The SnoaL-like domain of an unclassified Phenylobacterium species presented a binder with a mixed surface. A nonpolar strip of aromatic, proline and alanine residues ran beside a cluster of positive charge, and next to both lay a polar loop. A good partner therefore had to cover greasy side chains, answer several arginines and satisfy the loop's hydrogen-bonding groups, all within one small footprint. Both the complexes and the effects of substitutions described here were computed, by modelling each interface and scoring it; none was measured.

The target sequence, which may be one domain of the protein, was: MSAAENKRLMQTAFEALGRGDSRPYLDLLDDDFTFTITGQTPWSRTIAGKAAVRRELFGPLFAQFADQYTAQLVNLIAEGDTVVVEHRGCVTTKGGKLYNNEYCLVCRLENGKLKSVKEYADSLLVDRVLDPPPWAQAEGSA

The starting binder, a helical minibinder of 87 residues, was: GRIRSATEAVRALNALIDQAQDPRRAEAKLERLSEVLDFFEEEPIHLQLIDEIEMVAIDLPDSSPLAREMKRRILEAVARIRRKRRQ

A model of the two together, with the target as the first chain:
């Protein structure tokens, strides 16, 4: 698919996320989709496979939110099979903290499907606001 | 133990999914699943989390009777939650 077509797919997905609807984004995920959170936060790792990403990352992350996560699309840059997405998130955690990170996502598409996302974001905000992910929590921690 | 948070519920669900192909203690696993699903139906969880729960069930291989029953129960609970949210 062309860079312009890849850009339109990502634009549609992130406009839906702007309304709190994750389904168009989730429908883009290839079965072999990988997600990388960069940096050195407890959440930072690469998870391979759509099922694993949804189960190990998205589920536990959304479980911390009191409401729908929304995205404000800021910019889209597309070249070849790559789309760079700049967006601002907004959600309140169940603990009452605002989680409004700013993201730069390096996304790779193949045949109209999202093959990978590498997420760059404010690690300080992650550390201050989010509880650790399941793989960073010991059994018996709250 | 009693499930007290969405984080605990998701963790318990994932643990059950990991055991779905092992038929041992199937009745206990289904009872635990009922506790998890009751939590999701009783608590005000947002639609994006419900979407993730649904996809866990859709992605569950139905290669065993236990896995098929788990999938059926999860999807029925999701359907009930969605109907209530439309109210």
């Amino acid at each position: 698919m062309s860079a312009a077509e890849n850009k339109r797919l990502m634009q549609t997905a992130f406009e839906a996320l702007g309304r709190g609807d994750s389904r168009p984004y989730l429908d883009l995920l290839d079965d072999d989709f990988t997600f990388t959170i960069t940096g050195q936060t407890p959440w930072s790792r690469t998870i391979a496979g759509k099922a694993a990403v949804r189960r190990e990352l998205f589920g536990p992350l959304f479980a911390q939110f009191a409401d729908q996560y929304t995205a404000q699309l800021v910019n889209l840059i597309a070249e070849g099979d790559t789309v760079v997405v700049e967006h601002r998130g907004c959600v309140t955690t169940k603990g009452g903290k605002l989680y409004n990170n700013e993201y730069c996502l390096v996304c790779r598409l193949e045949n109209g499907k999202l093959k990978s996302v590498k997420e760059y974001a404010d690690s300080l905000l992650v550390d201050r606001v989010l509880d650790p992910p399941p793989w960073a929590q010991a059994e018996g921690s709250a | 133990g009693r499930i007290r948070s969405a984080t605990e519920a998701v963790r318990a669900l994932n643990a059950l999914i990991d055991q779905a192909q092992d038929p041992r203690r199937a009745e206990a696993k289904l009872e635990r699943l009922s506790e998890v699903l009751d939590f999701f139906e009783e608590e005000p969880i947002h639609l994006q989390l419900i979407d993730e729960i649904e996809m866990v069930a859709i992605d569950l291989p139905d290669s065993s009777p236990l896995a098929r029953e788990m999938k059926r129960r999860i999807l029925e609970a999701v359907a009930r939650i969605r109907r209530k949210r439309r109210q």

On the target, F58, G59, P60, F62 and A63 formed the nonpolar strip, R23, K50, R54 and R55 supplied the positive charge, and D67, Q68 and Y69 belonged to the polar loop. In the starting model, binder residues A6 and V10 on helix 1 lay against A63 and P60, while N14 and D18 engaged R55. On helix 3, Q48 reached the polar loop, L49 covered F62 and A63, and D51 and E52 formed salt bridges with R23 and R54. This binder served as the parent sequence.

The first mutant carried A6G/T7I, two neighbouring substitutions on helix 1. Predicted affinity decreased greatly, and the parent sequence was retained. A6 had packed against target A63, and T7 had made only slight contact with A63 and Q64. Neither new residue could be placed reliably in the model. Glycine has no side chain with which to cover A63, which may have contributed, but the two effects could not be separated.

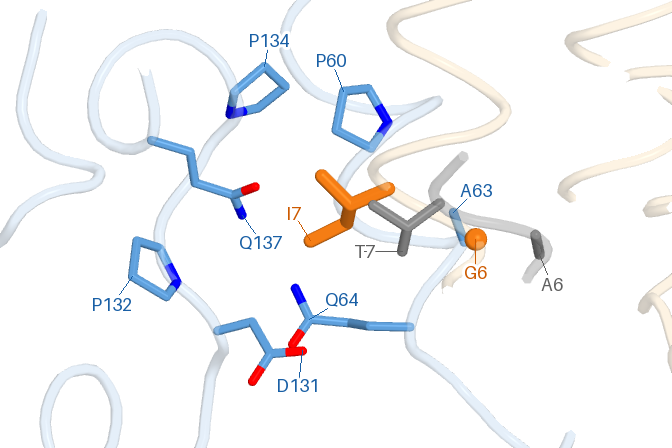
Binder substitutions A6G and T7I near target residues P60, A63, Q64 and Q137, with the old side chains in gray, the new ones in orange and the target's residues in blue. Each close-up shows one of several predicted models, with close polar atoms joined by dashes; the description keeps to bonds found in a majority of the models.

The next mutant, D51E, lengthened an acidic side chain on helix 3 by one carbon. The substitution was expected to reduce affinity, so D51 stayed. D51 had packed on target R23 and formed a salt bridge with it; E51 kept the packing but not the salt bridge. The loss of that charge pairing is a plausible reason for the result.

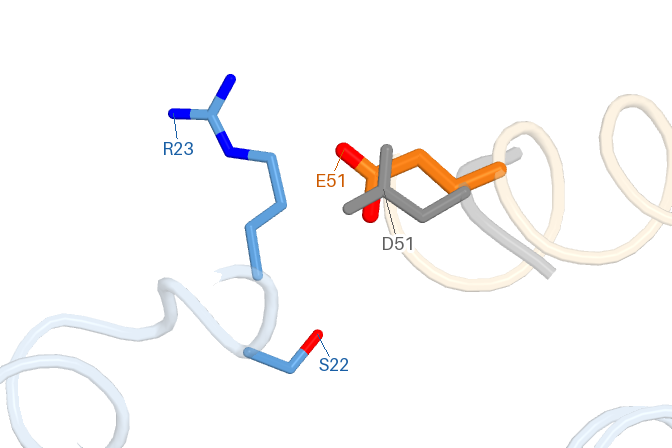
Binder substitution D51E beside target residues S22 and R23.

D18Y/Q48D altered helix 1 and helix 3 together. It was expected to reduce affinity severely and was not carried forward. D18 had formed a salt bridge with target R55. Q48 had hydrogen-bonded through its side chain to S22 and to the backbones of G20 and Y69, while packing on F62, Q68 and Y69. The model gave no trustworthy position for either replacement. Tyrosine lacks the negative charge that paired with R55, which may be part of the cause, but the share owed to each substitution remained unknown.

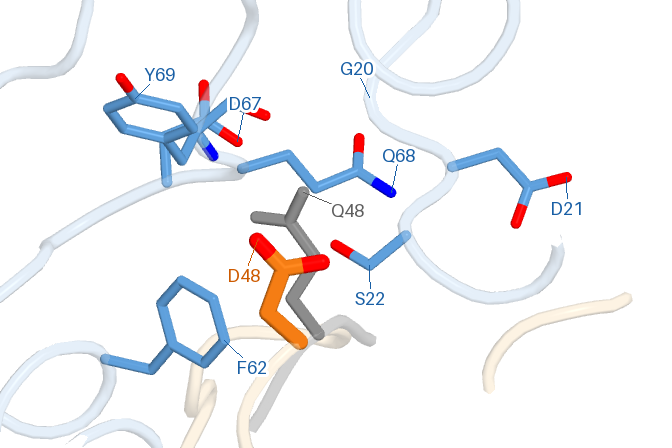
Binder substitution Q48D, laid onto the earlier design's pose, near target residues G20, S22, F62, Q68 and Y69.

V10E placed an acid in the middle of the helix 1 contact surface. Predicted affinity fell sharply, and V10 was kept. The valine had packed on target P60, within the nonpolar strip, whereas the glutamate had no dependable modelled position. A charged side chain probably suited this greasy surface poorly.

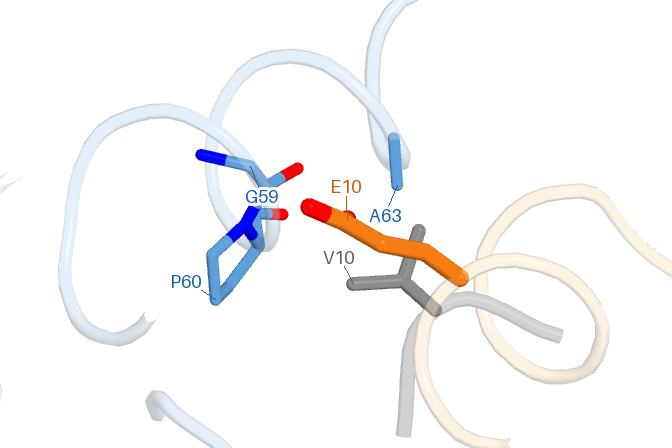
Binder substitution V10E near target residues G59, P60 and A63.

Q48Y tested an aromatic residue at the position facing the polar loop. This single substitution was expected to reduce affinity greatly, leaving the parent sequence unchanged. Q48 had combined hydrogen bonds to target G20, S22 and Y69 with packing on F62, Q68 and Y69. No reliable placement was obtained for Y48, so its new contacts could not be described, but tyrosine lacks the amide group of glutamine, which may have mattered on this polar surface.

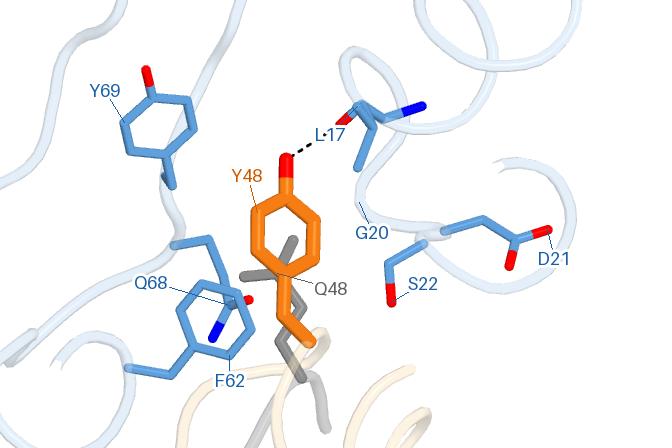
Binder substitution Q48Y near target residues G20, S22, F62, Q68 and Y69.

In N14S/M55K, one substitution fell on helix 1 and the other on helix 3. The mutant showed a large decrease in predicted affinity and was set aside. N14 had packed on target R55 and hydrogen-bonded to it through both its backbone and its side chain; M55 had packed on R54. Neither replacement was confidently modelled. Lysine would bring positive charge towards an arginine, a possible source of repulsion, although the shorter serine could equally have been at fault.

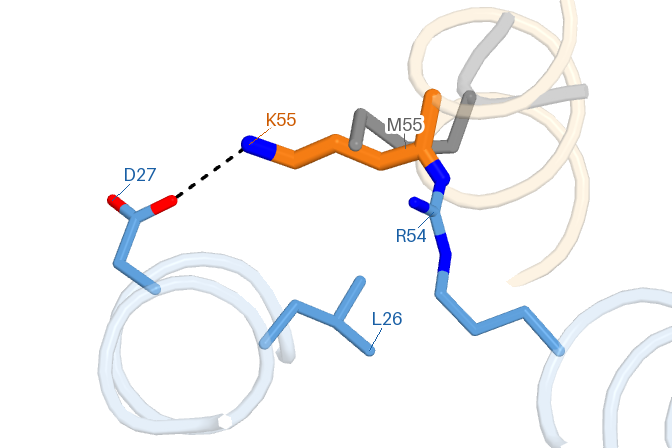
Binder substitution M55K near target residues L26, D27 and R54.

T7V/L47Q exchanged a polar for a nonpolar residue on helix 1 and did the reverse on helix 3. Predicted affinity decreased, and neither substitution was retained. Both original residues had been peripheral: T7 made slight contact with target A63 and Q64, and L47 with Q68. With neither new side chain firmly placed, the contacts did not explain the loss.

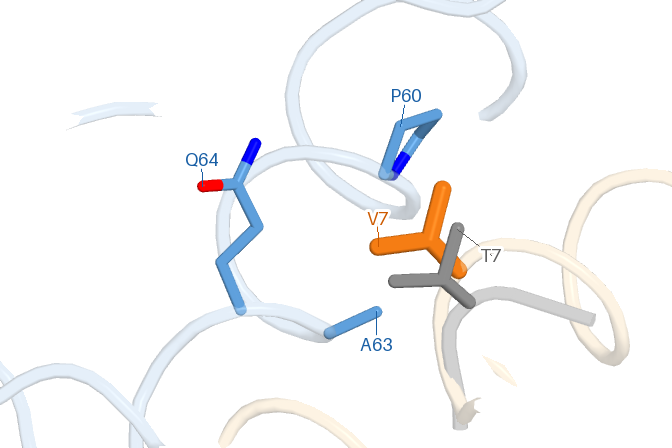
Binder substitution T7V near target residues P60, A63 and Q64.

T7F/R11H changed two residues one helical turn apart on helix 1. The pair was expected to reduce affinity strongly, and the parent sequence stood. T7 had only grazed target A63 and Q64, and R11 had made similarly slight contact with Q137. Neither new side chain was placed with confidence, so the cause stayed open.

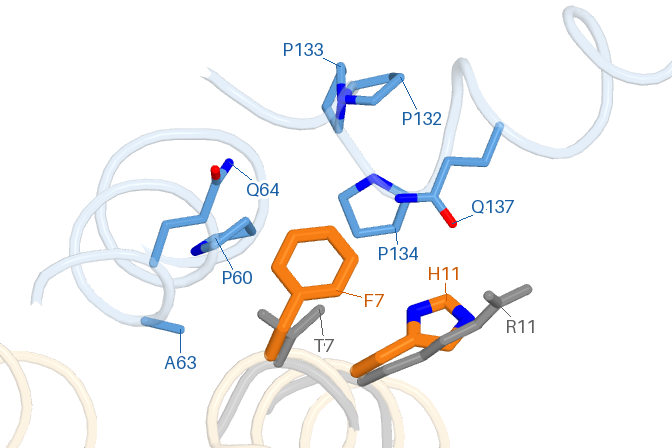
Binder substitutions T7F and R11H near target residues A63, Q64, P132 and Q137.

T7A/A26V joined a smaller residue on helix 1 to a larger one on helix 2. Its predicted affinity was far lower than that of the parent sequence, which was kept. T7 had contributed little contact, and A26 had no steady contact with the target at all. As neither replacement was reliably positioned, the interface offered no explanation for so large a drop.

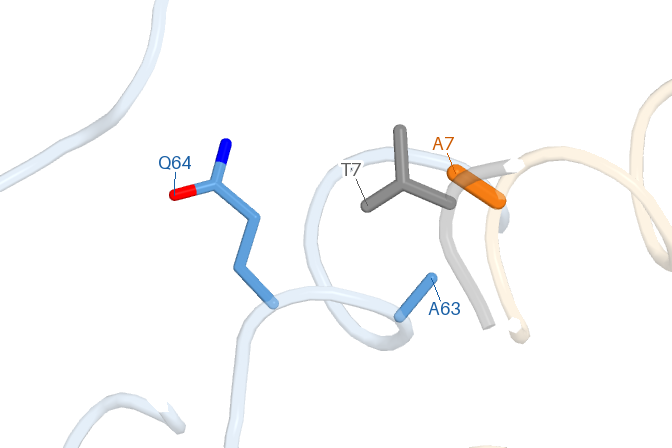
Binder substitution T7A near target residues A63 and Q64.

H46S/E52M shortened a loop residue and replaced an acid on helix 3 with a nonpolar side chain. Predicted affinity increased, and the double mutant became the parent sequence. H46 had packed on target F62, F65, D67 and Q68; S46 packed only on F65 but kept the side-chain hydrogen bond to the backbone of F62. E52 had formed a salt bridge with R54 and packed on F58, G59 and F62, whereas M52 retained only the F62 packing. Elsewhere, D51 gained a hydrogen bond to the backbone of S22, the backbone of binder P44 gained one to target K94, and Q48 lost its bond to S22. The direct contacts had thinned, so they did not account for the gain, nor could it be assigned to either substitution.

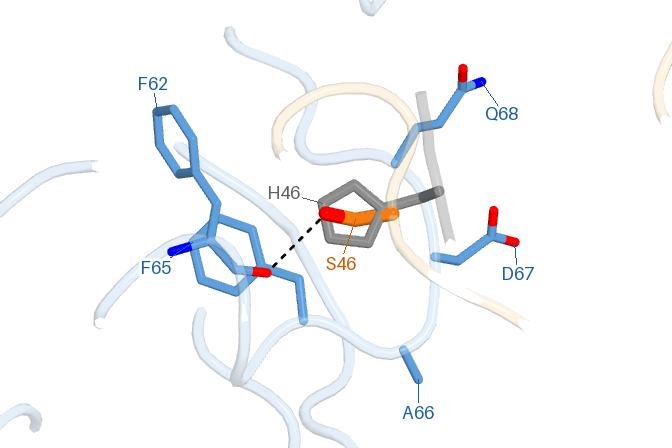
Binder substitution H46S near target residues F62, F65, D67 and Q68.

L47Y/D59E, both on helix 3, was built on this new parent sequence. The mutant was expected to reduce affinity and was not adopted. Y47 extended the packing of L47 on target Q68 to include G20, and its backbone hydrogen-bonded to Q68; E59 preserved the salt bridges of D59 with K50 and R54. However, N14 lost its side-chain bond to the backbone of R55, Q48 lost its bond to the backbone of G20, and D51 lost its salt bridge with R23. These losses may have outweighed the local gains.

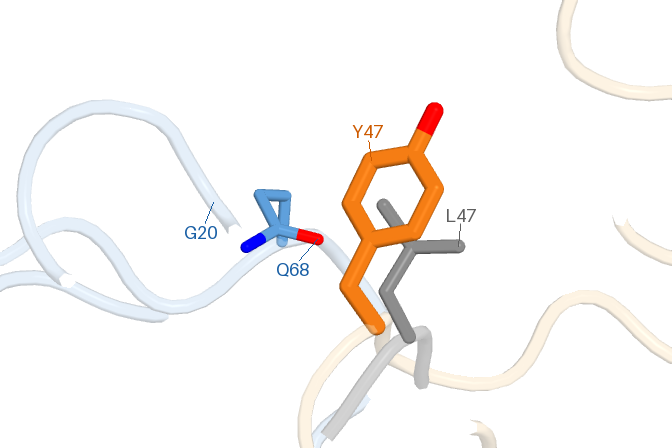
Binder substitution L47Y near target residues G20 and Q68.

M52E/M55Y returned glutamate to position 52 and introduced an aromatic residue one turn along helix 3. Predicted affinity increased, and both substitutions were carried forward. M52 had packed on target F62 alone; E52 packed on R54, F58 and F62 and formed a salt bridge with R54. M55 had packed on L26, while Y55 packed on R23, L26 and D27 and hydrogen-bonded to D27 and to the backbone of R23. Tyrosine, both aromatic and polar, probably suited this mixed surface, though the contribution of each substitution was not isolated.

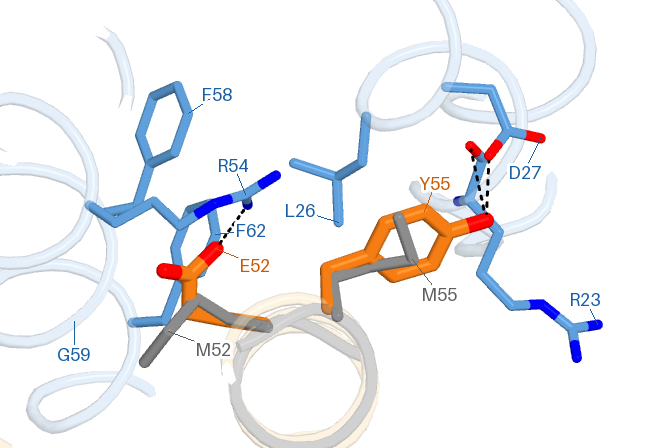
Binder substitutions M52E and M55Y near target residues R23, L26, D27, R54, F58 and F62.

L49K/R82K introduced one lysine on helix 3 and another on helix 4. Predicted affinity decreased greatly, and the parent sequence was unchanged. L49 had packed on target F62 and A63, and R82 had lain near R23, a like charge. Neither lysine was modelled with confidence. A charged side chain at position 49 would probably be a poor match for the nonpolar surface, whereas R82K left the sign of the charge at position 82 as it was.

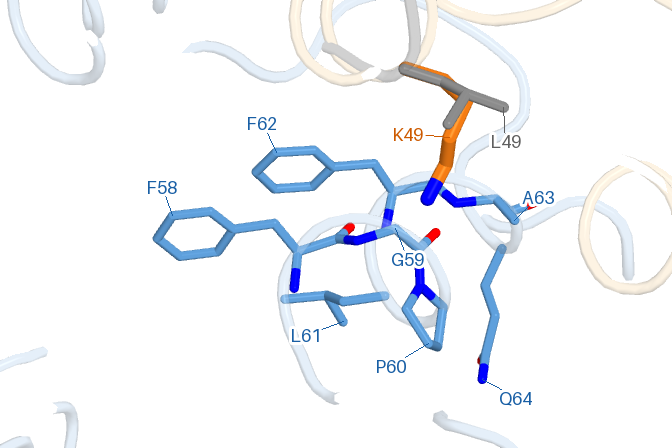
Binder substitution L49K, laid onto the earlier design's pose, near target residues F58, G59, F62 and A63.

A6G was then examined by itself in the current parent sequence. The substitution was expected to reduce affinity, and A6 was retained. The packing of A6 against target A63 dwindled to a marginal contact in G6. Losing even one methyl group appeared to matter here, plausibly because it had covered a small nonpolar residue.

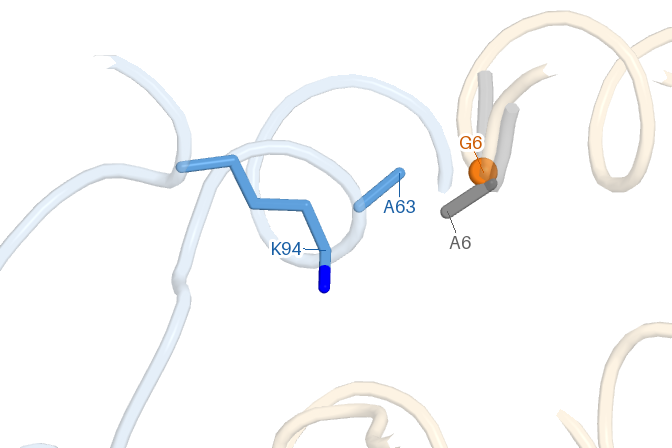
Binder substitution A6G near target residues A63 and K94.

R32K/L49I made two conservative exchanges, on helix 2 and helix 3. The mutant was expected to have much lower affinity, and it was discarded. Position 32 had no steady target contact before or after, and I49 still packed on target F62 and A63, as L49 had. The model instead lost the backbone hydrogen bond from P44 to K94, as well as the hydrogen bond of S46 to the backbone of F62 and its packing on F65. Why such mild substitutions would disturb the loop was not evident from the contacts.

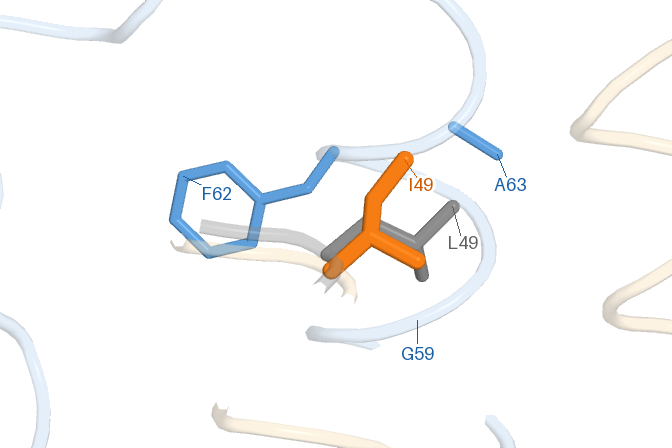
Binder substitution L49I near target residues G59, F62 and A63.

D51E was introduced once more, now beside S46, E52 and Y55. In this setting predicted affinity increased, and E51 entered the parent sequence. D51 had packed on target R23 and hydrogen-bonded to S22, but it had also sat close to D21, a like charge. E51 kept the packing on R23 without the bonds to S22, and the modelled pose shifted: V10 moved from G59 to P60, and R11 gained a hydrogen bond to Q137. Relief from the repulsion by D21, which had not been a neighbour in the starting model, may explain why the same substitution fared differently here.

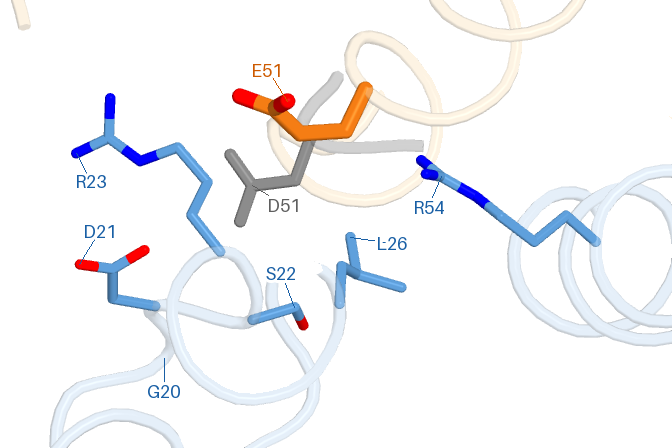
Binder substitution D51E near target residues D21, S22, R23 and R54.

The mutant from this last substitution was the best design overall, with a predicted affinity far above that of the starting binder. It differed from the start by H46S, D51E and M55Y, position 52 having returned to glutamate. In its confidently modelled interface, Y55 packed on target K50, A51 and R54. The final sequence was: GRIRSATEAVRALNALIDQAQDPRRAEAKLERLSEVLDFFEEEPISLQLIEEIEYVAIDLPDSSPLAREMKRRILEAVARIRRKRRQ

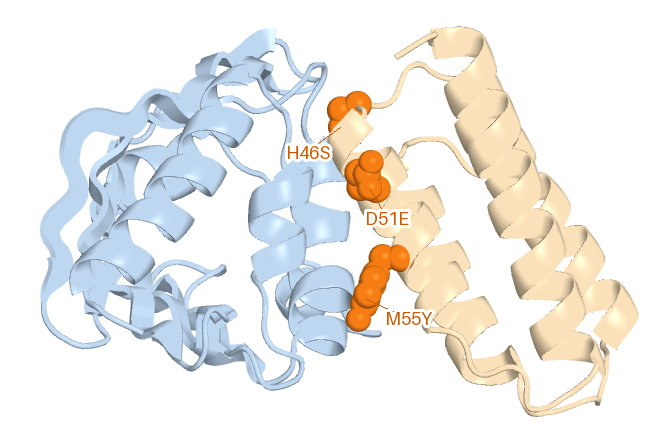
The whole final complex, with the target in pale blue, the binder in pale orange and the side chains that differ from the start as orange spheres.

Taken together, the predictions favored a binder that matched each part of this surface in kind. Against the nonpolar strip, they favored small or medium greasy side chains: alanine at position 6, valine at 10 and leucine at 49. A6G and V10E were each unfavorable alone, while the evidence at position 49 came only from paired substitutions. Facing the polar loop, glutamine at position 48 appeared hard to replace, as Q48Y failed alone and Q48D failed in a pair. Near the arginines, acids at positions 18 and 52 offered matching charge, but D18 was tested only in a pair, and E52M had also appeared in an improved pair, so E52 was not strictly required. Position 51 favored an acid whose best length depended on its surroundings. At position 55, tyrosine was favored and lysine was not, both in paired tests. N14, with its bonds to R55, seemed worth keeping, as did T7, since every mutant that changed either was predicted to be weaker, though always with a second substitution present. What the predictions advised against most clearly was a charge at position 10, against the nonpolar strip, and the loss of the glutamine that served the loop.